A surface that mixes acidic and basic side chains with scattered nonpolar ones poses an awkward problem: a binder has to cover the greasy spots without stripping water from charges it cannot pair. Such a site lies across the strands and loops of our target, a receptor L-domain-containing protein from Strongyloidea, shown here as what may be a single domain.

The target sequence is: MFPACSDTRTQTATCKLVEGPLVLGDPINDDMRNLEEVYGRVIVRKTTLEKLPAMPKLKKIEWKEESSKPAIEITDNANLKSIAELIKVENVVLGPDNKAAQIERNPLLCIEQENANLPFVKKYASHVKLCGK

The starting design is a 66-residue minibinder: MIPLNVEKDDTDREIFRKLMKVLRRYGKEDWAIESFEEGPDGILYAYAYDVDDRSNTLTIETRRVN

In silico complex, binder last:
């Protein structure tokens, strides 16, 4: 029995803490309502998702490792319309590397106007269009 | 298989961190650890997978020291 999880797709919804990458995608049967902290990369790559799973308690994403890969990767998601569940995370601590986030090739993605001034958007997603007319 | 030395007093979080560092060292940066367990032989078995192809898996065998 482990106190921390390594991947929410293969572990039960009771997980509060993920050590290692959080991989979002595929039909997810896991309940992430209790997830609070992620220590690792967040990967949303080539998914069919229209929106991210609900993560109402997620408060911290931390990954300080030097790597050739981005800490937060949201790429090639043909149907993804919103990343609000990540935008609202209060405590995002990434390494000093300029590869902290990659949000690209998500043709339907837009940032809700009420979220446009959140620190996450200003820092990592200022290039993503705003929703609306 | 990828060998890994796990210290006797490592917490589960430290074990996950060491396993992820091993994956990264061997060029498997887009891999994740599904789980690990201790077998009856005292060897720690960690089960890893490719985030782009869940059927592409590895088992990492390691043993606790001290």
């Amino acid at each position: 029995m482990f106190p921390a999880c390594s991947d929410t797709r293969t572990q039960t919804a009771t997980c509060k803490l993920v050590e290692g990458p959080l991989v979002l995608g595929d039909p997810i049967n896991d309940d992430m309502r209790n997830l609070e902290e992620v220590y690792g990369r967040v990967i949303v790559r080539k998914t069919t998702l229209e929106k991210l799973p609900a993560m109402p308690k997620l408060k911290k994403i931390e990954w300080k490792e030097e790597s050739s890969k981005p800490a937060i990767e949201i790429t090639d998601n043909a149907n993804l319309k919103s990343i609000a569940e990540l935008i609202k995370v209060e405590n995002v601590v990434l390494g000093p590397d300029n590869k902290a986030a990659q949000i690209e090739r998500n043709p339907l993605l837009c940032i809700e106007q009420e979220n446009a001034n959140l620190p996450f958007v200003k820092k990592y997603a200022s290039h993503v269009k705003l929703c609306g007319k | 298989m990828i060998p890994l030395n796990v210290e006797k007093d490592d917490t589960d979080r430290e074990i996950f961190r060491k396993l992820m560092k091993v994956l990264r060292r061997y060029g498997k940066e887009d891999w994740a650890i599904e789980s690990f367990e201790e077998g009856p032989d005292g060897i720690l078995y960690a089960y890893a997978y490719d985030v782009d192809d869940r059927s592409n898996t590895l088992t990492i065998e390691t043993r606790r020291v001290n």

All structures and binding outcomes here come from computer prediction, and none has been measured in an experiment.

What does Tyr49→Thr/Val51→Leu/Arg54→Glu do to the starting design? The mutant ranks worse. In the starting binder, the loop residue Val51 rests on target Val23, Tyr49 in the third strand grazes the same valine, and Arg54 has no lasting partner. The mutant cannot be placed reliably on the target, so contacts do not reveal which change is responsible.

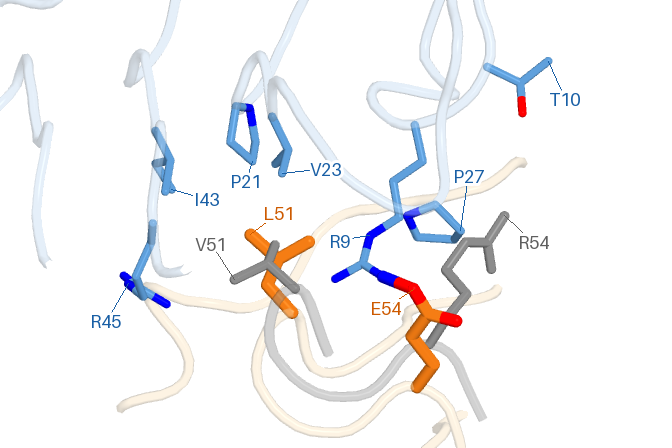
Val51→Leu and Arg54→Glu, with old side chains in gray, new ones in orange, and target residues including Arg9, Val23 and Arg45 in blue. These views use one predicted model apiece and draw its polar contacts as dashes; the text counts only contacts that most of the models share.

How does Phe16→Pro/Val51→Glu/Arg54→Tyr fare? It scores far below the starting design, with no dependable bound arrangement. Binder Phe16 sits in the helix, lightly brushing target Ala4, Ser6 and Glu19. Proline lacks the backbone NH that a helix needs and may distort this one, while glutamate at 51 brings a charge to a position that faced the target's nonpolar Val23.

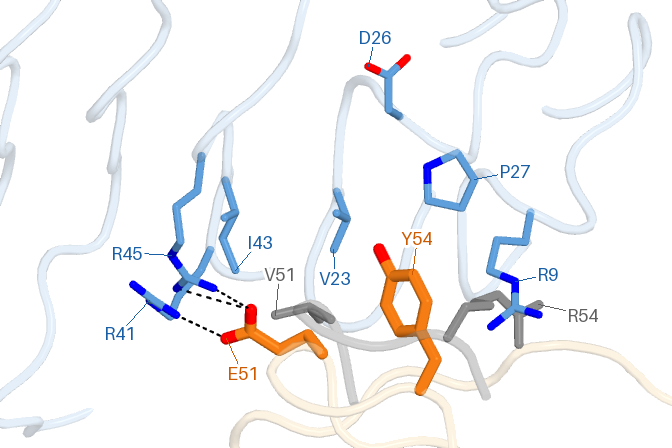
Val51→Glu and Arg54→Tyr, with target Arg9, Val23, Ile43 and Arg45.

What happens with Phe16→Leu/Glu34→Lys/Arg54→Glu? This mutant ranks better and becomes the best design so far. Binder Leu16 settles against target Ala4, Ser6 and Glu19, which phenylalanine only skimmed, suggesting that the smaller side chain fits more closely. Lys34 in the binder's second strand and Glu54 in its loop both reach target Met1, the glutamate hydrogen bonding to its backbone. The gain comes despite lost salt bridges from binder Arg17 to target Glu19 and from binder Asp30 to target Arg45. All three changes carry forward, and none can be credited alone.

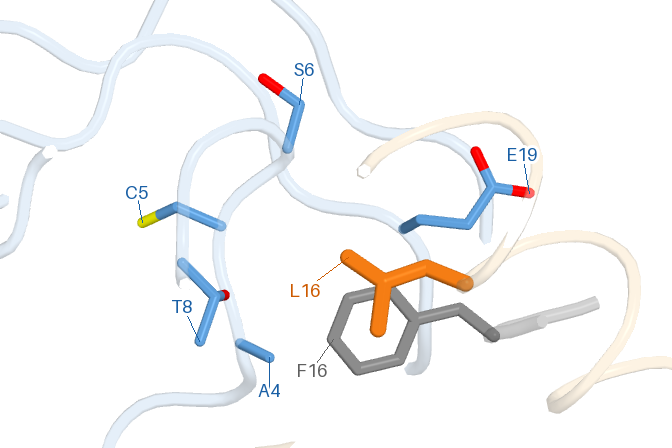
Phe16→Leu, with target Ala4, Cys5, Ser6 and Glu19.

Where does Arg24→Pro/Glu29→Arg/Glu54→Gln land? It scores below the best design so far. Proline in the binder's helix gives up the salt bridge that Arg24 made with target Glu65. Binder Glu29 had hydrogen bonded to target Ser67 and leaned on Lys69; arginine hardly reaches that lysine, perhaps because like charges repel. The binder shifts, and its Gln54 lies against target Pro27 instead of Met1.

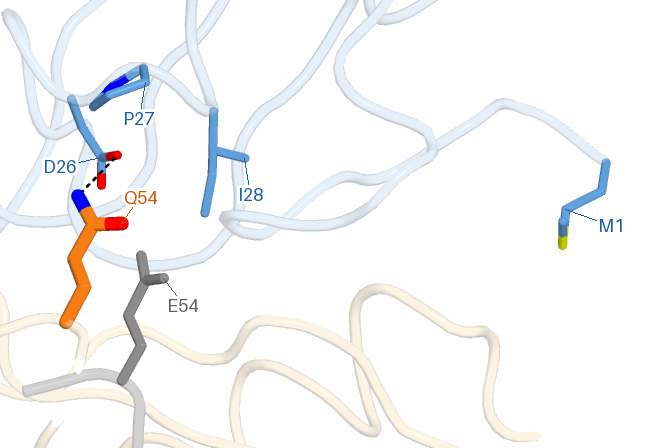
Glu54→Gln, with target Met1, Asp26, Pro27 and Ile28.

And Arg24→Lys/Glu29→Ser/Ile33→Ala? The calculation strongly disfavors it and finds no trustworthy placement. Lysine keeps the charge that paired with target Glu65 but has less reach, and serine is much shorter than the glutamate that met target Ser67 and Lys69. Binder Ile33 had a backbone hydrogen bond to target Ala4, and alanine, a poorer strand former, may loosen that stretch.

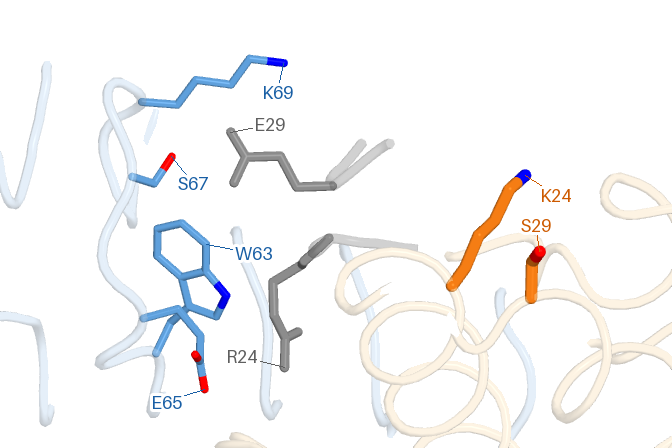
Glu29→Ser and Arg24→Lys laid onto the earlier design's pose, with target Trp63, Glu65, Ser67 and Lys69.

What follows from Asp30→Gly/Ala48→Leu/Val51→Pro? Computed binding goes down. The binder's loop residue Asp30 had formed salt bridges with target Arg41 and Lys69, which glycine cannot replace. Position 51 moves from target Pro21 and Val23 to Ile43 and gains a backbone hydrogen bond with Arg45, while binder Leu48 stays out of contact. As the binder repositions, its Glu29 also loses the hydrogen bond to target Ser67. The new contacts apparently do not repay these losses.

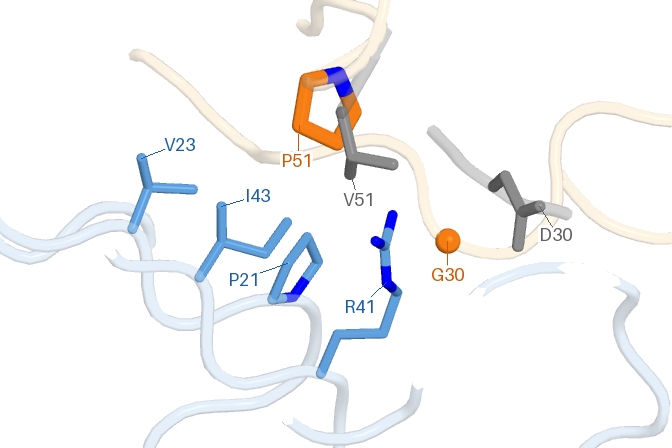
Val51→Pro and Asp30→Gly, with the old binder laid onto the new pose beside target Pro21, Val23, Arg41 and Ile43.

How is Leu16→Ile/Tyr49→His/Asp52→Pro judged? It ranks far worse, and its position on the target is uncertain. Isoleucine branches nearer the backbone than leucine, which may suit neither the helix nor the patch at target Ala4, Ser6 and Glu19. Proline removes the loop carboxylate that paired with target Arg45, and histidine replaces a ring that lay on target Met1.

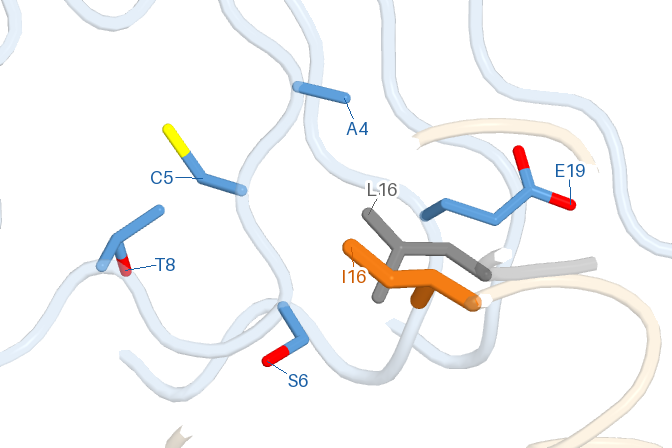
Leu16→Ile, with target Ala4, Cys5, Ser6 and Glu19.

What about Asp10→Gln/Arg13→Gln/Leu16→Gly? Computed binding drops sharply, and no convincing complex emerges. Binder Asp10 had no regular partner, but Arg13 in the helix lay along target Ser6, Leu17 and Tyr39 and paired with Glu19. Glutamine lacks that charge. Glycine at 16 offers no side chain for packing and tends to weaken helices, so the two helix changes are the likelier causes.

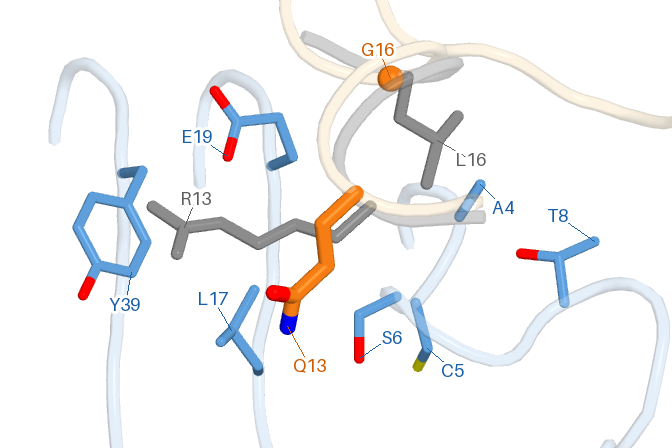
Arg13→Gln and Leu16→Gly laid onto the earlier design's pose, with target Ser6, Leu17, Glu19 and Tyr39.

How does Asp30→Trp/Ile33→Ala/Arg64→Leu compare? It is disfavored by the calculation. Binder Trp30 merely brushes target Pro21, where aspartate had paired with Arg41 and Lys69. Binder Ala33 touches target Asp7 in place of the backbone hydrogen bond to Ala4, and binder position 64 remains out of contact. In the shifted complex, binder Glu29 leaves target Ser67 and Lys69 for Arg41, which hints that this basic patch attracts whichever carboxylate is available.

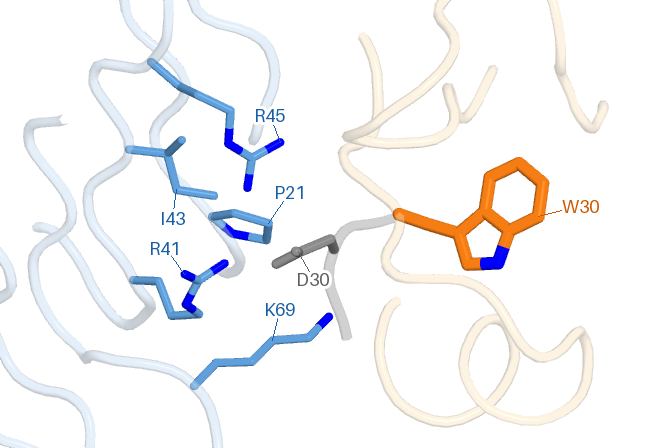
Asp30→Trp, with target Pro21, Arg41, Arg45 and Lys69.

What comes of Met20→Arg/Arg24→Val/Trp31→Tyr? Computed binding goes up. In the binder's helix, Met20 had rested only on target Gly20. Arg20 lies against target Glu19, Gly20 and Tyr39, hydrogen bonds to the Tyr39 backbone, and forms salt bridges with Glu19 and Glu65. Its long chain and charged tip seem well suited to the space between these acids.

Binder Val24 gives up a salt bridge but fits against target Trp63 and Glu65, while binder Lys21 now pairs with that glutamate. Binder Tyr31, like the tryptophan before it, only grazes target Pro21. The three changes are kept together in the best design so far.

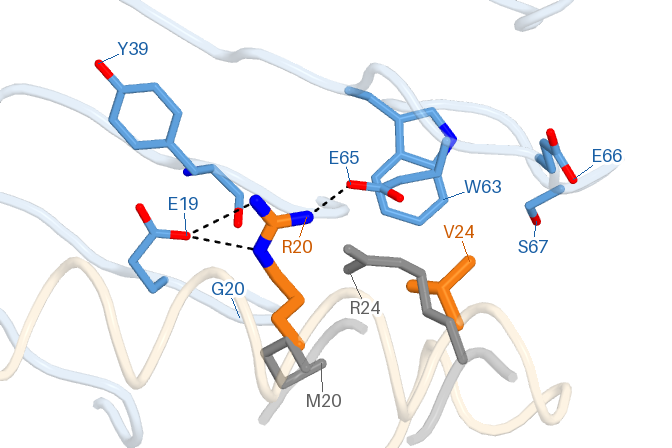
Met20→Arg and Arg24→Val, with target Glu19, Tyr39, Trp63 and Glu65.

Where does Asp9→Asn/Ile33→Val/Phe36→Ile stand? It scores above the best design so far and replaces it. Binder positions 9 and 36 have no persistent target contact before or after, and Val33 keeps the backbone hydrogen bond to target Ser6 while losing isoleucine's packing there. Elsewhere, binder Glu29 gains a salt bridge with target Lys69, binder Leu16 exchanges target Ser6 for Cys5, and binder Asp30 loses a salt bridge with target Arg45. These mixed adjustments do not clearly explain the gain.

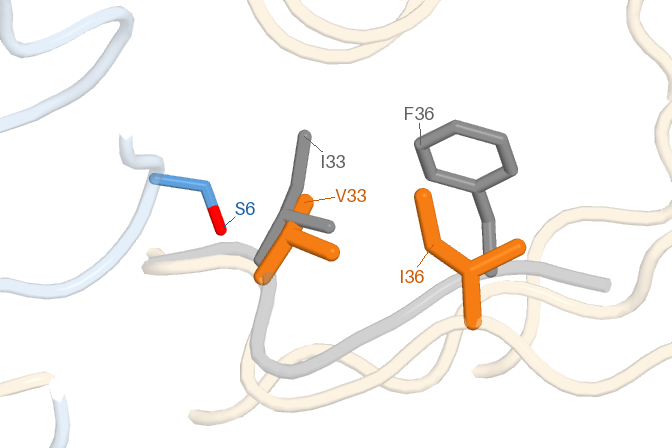
Ile33→Val and Phe36→Ile, with target Ser6.

What is the effect of Arg13→Leu/Glu29→Trp/Asp30→Asn? The mutant ranks far worse. Binder Leu13 cannot pair with target Glu19 and scarcely reaches Leu17. Binder Trp29 rests on target Trp63 and Ser67 without glutamate's polar bonds, and Asn30 offers a hydrogen bond to target Arg41 in place of salt bridges with Arg41 and Lys69. The binder moves, and its Arg20 loses the salt bridge to target Glu19. Neutralizing so many paired charges probably accounts for the fall.

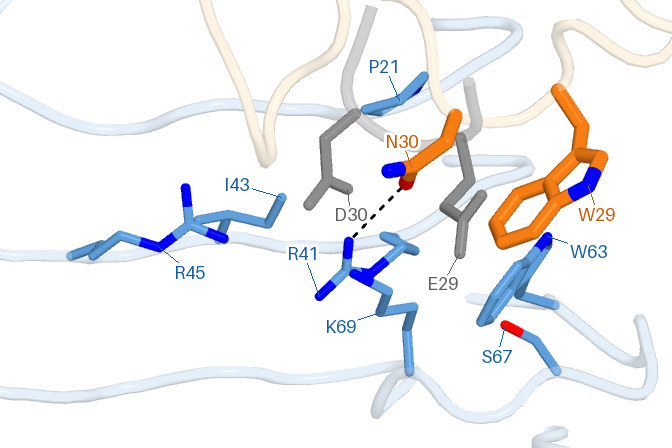
Glu29→Trp and Asp30→Asn, with target Arg41, Trp63, Ser67 and Lys69.

How does Arg20→Gln/Tyr49→Asp/Glu54→Leu turn out? It is heavily disfavored, with no reliable model of the complex. In the best design so far, binder Tyr49 hydrogen bonds to target Asp7 and lies against Asp7 and Arg9, while binder Glu54 pairs with that arginine. Aspartate at 49 may repel target Asp7, leucine cannot form the salt bridge, and glutamine at 20 withdraws the positive charge between target Glu19 and Glu65.

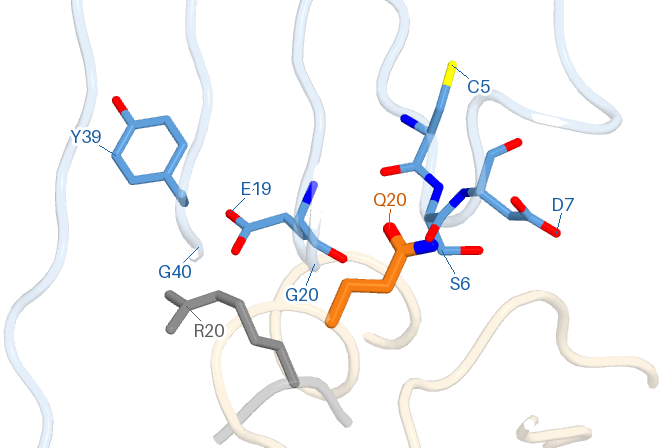
Arg20→Gln laid onto the earlier design's pose, with target Glu19, Gly20 and Tyr39.

And Leu16→Ala/Arg20→Gln/Glu54→Arg? This mutant scores below the best design so far. Binder Gln20 hydrogen bonds to target Glu19 and the Tyr39 backbone but lacks arginine's salt bridges. Binder Ala16 still touches target Glu19 but no longer Ala4 or Cys5, and binder Arg54 puts a like charge beside target Arg9. The binder slides into new contacts with target Phe2, which seem insufficient to compensate.

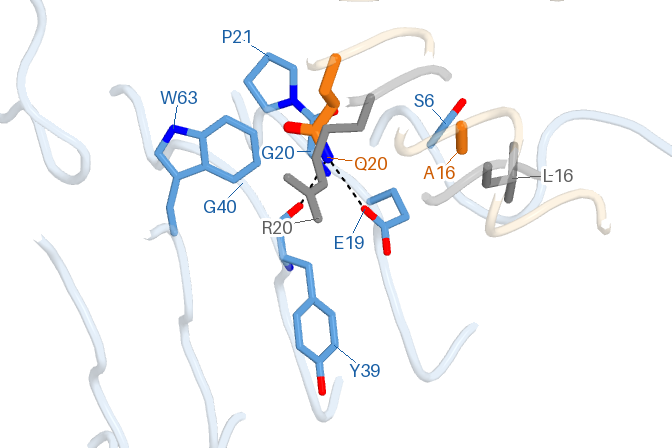
Arg20→Gln and Leu16→Ala, with target Glu19, Gly20, Tyr39 and Trp63.

What does Arg20→Val/Lys34→Leu/Val51→Ile bring? Computed binding falls a long way. Binder Val20 touches target Gly20 and Trp63 but makes none of arginine's polar bonds. Position 34 stays at the fringe of the interface. Binder Ile51 keeps target Val23 and adds Ile43, but loses the backbone hydrogen bond to Arg9. Nonpolar contact appears to be a poor substitute for the network around binder Arg20.

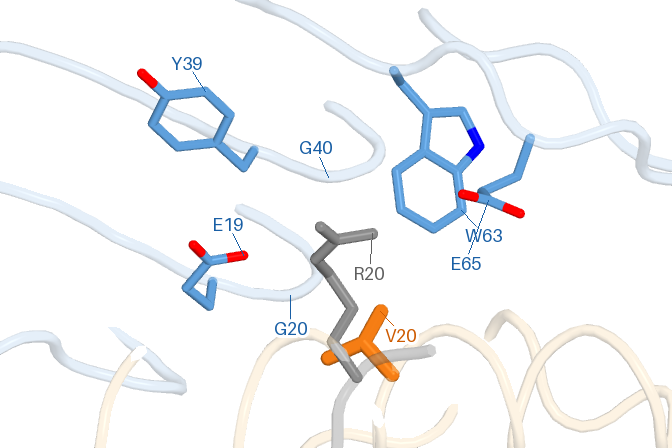
Arg20→Val, with target Glu19, Gly20, Trp63 and Glu65.

How does Val24→Arg/Val33→Ile/Asn56→Asp rank? Far below the best design so far. Binder Arg24 regains its salt bridge with target Glu65 but loses valine's contact with Trp63. Binder Ile33 keeps the backbone bond to target Ser6, and Asp56 in the binder's loop finds no partner. The complex rearranges, and binder Arg20 loses its salt bridge with target Glu19 and its bond to the Tyr39 backbone. Arginine at 24 was tolerated beside Met20, so it may now be competing with Arg20 for the same acidic patch.

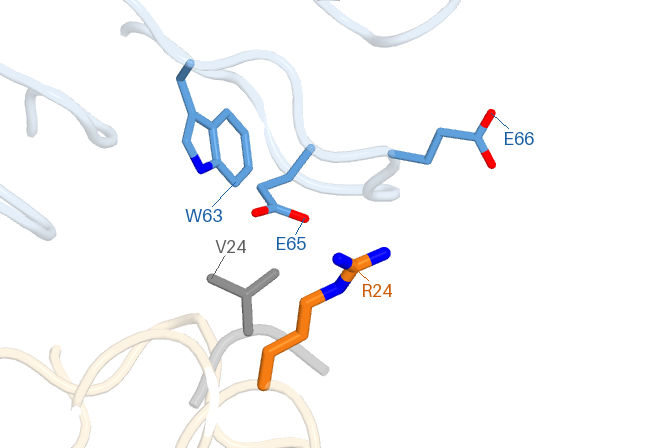
Val24→Arg, with target Trp63, Glu65 and Glu66.

What happens with Asp30→Gln/Ala32→Glu/Tyr49→Leu? The calculation strongly disfavors the mutant and cannot place it with confidence. Ala32, in the binder's second strand, had nestled against target Asp7 and Pro21, where glutamate would probably bring both crowding and repulsion. Glutamine at 30 lacks the charge for target Arg41 and Lys69, and leucine at 49 has no hydroxyl to offer target Asp7.

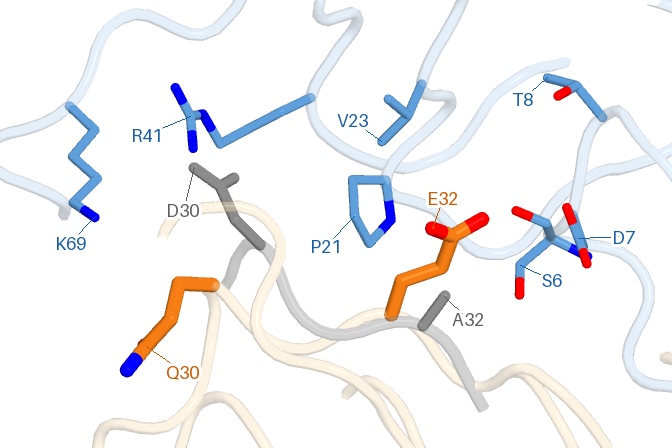
Ala32→Glu and Asp30→Gln, with target Asp7, Pro21, Arg41 and Lys69.

The best design overall combines Phe16→Leu/Glu34→Lys/Arg54→Glu, Met20→Arg/Arg24→Val/Trp31→Tyr and Asp9→Asn/Ile33→Val/Phe36→Ile. It ranks far better than the start, and its interface is predicted with confidence.

Its sequence is: MIPLNVEKNDTDREILRKLRKVLVRYGKEDYAVKSIEEGPDGILYAYAYDVDDESNTLTIETRRVN

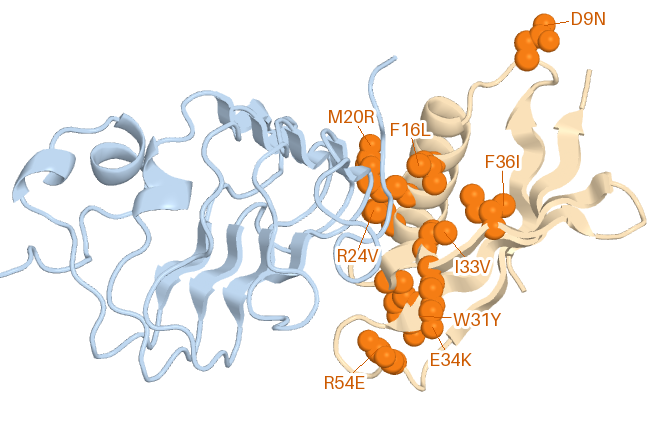
The whole final complex, with the target in pale blue, the binder in pale orange, and side chains that differ from the start as orange spheres.

What, then, does this target want from a binder? Since the changes always come in groups, preferences at single positions are inferences. Along the binder's helix, the predictions favor positive charges facing target Glu19 and Glu65, supplied by Arg13, Lys21 and especially Arg20, which reaches both acids. Beside these they favor aliphatic side chains: leucine at 16 against target Ala4 and Cys5, and valine at 24 against target Trp63.

In the binder's loops, the predictions favor acids: Glu29 for target Lys69, Asp30 for target Arg41 and Lys69, Asp52 for target Arg45, and Glu54 for target Arg9. The binder completes the interface with a small Ala32 on target Pro21, a backbone hydrogen bond from Val33 to target Ser6, Tyr49 on target Asp7 and Arg9, and Val51 on target Val23.

The predictions disfavor mutants that neutralize or reverse these paired charges, put proline or glycine in the helix, bring an acid close to target Asp7, or place arginine at 24 alongside Arg20. The favored binder meets each charged patch with the opposite charge and covers the nonpolar spots between them with modestly sized side chains.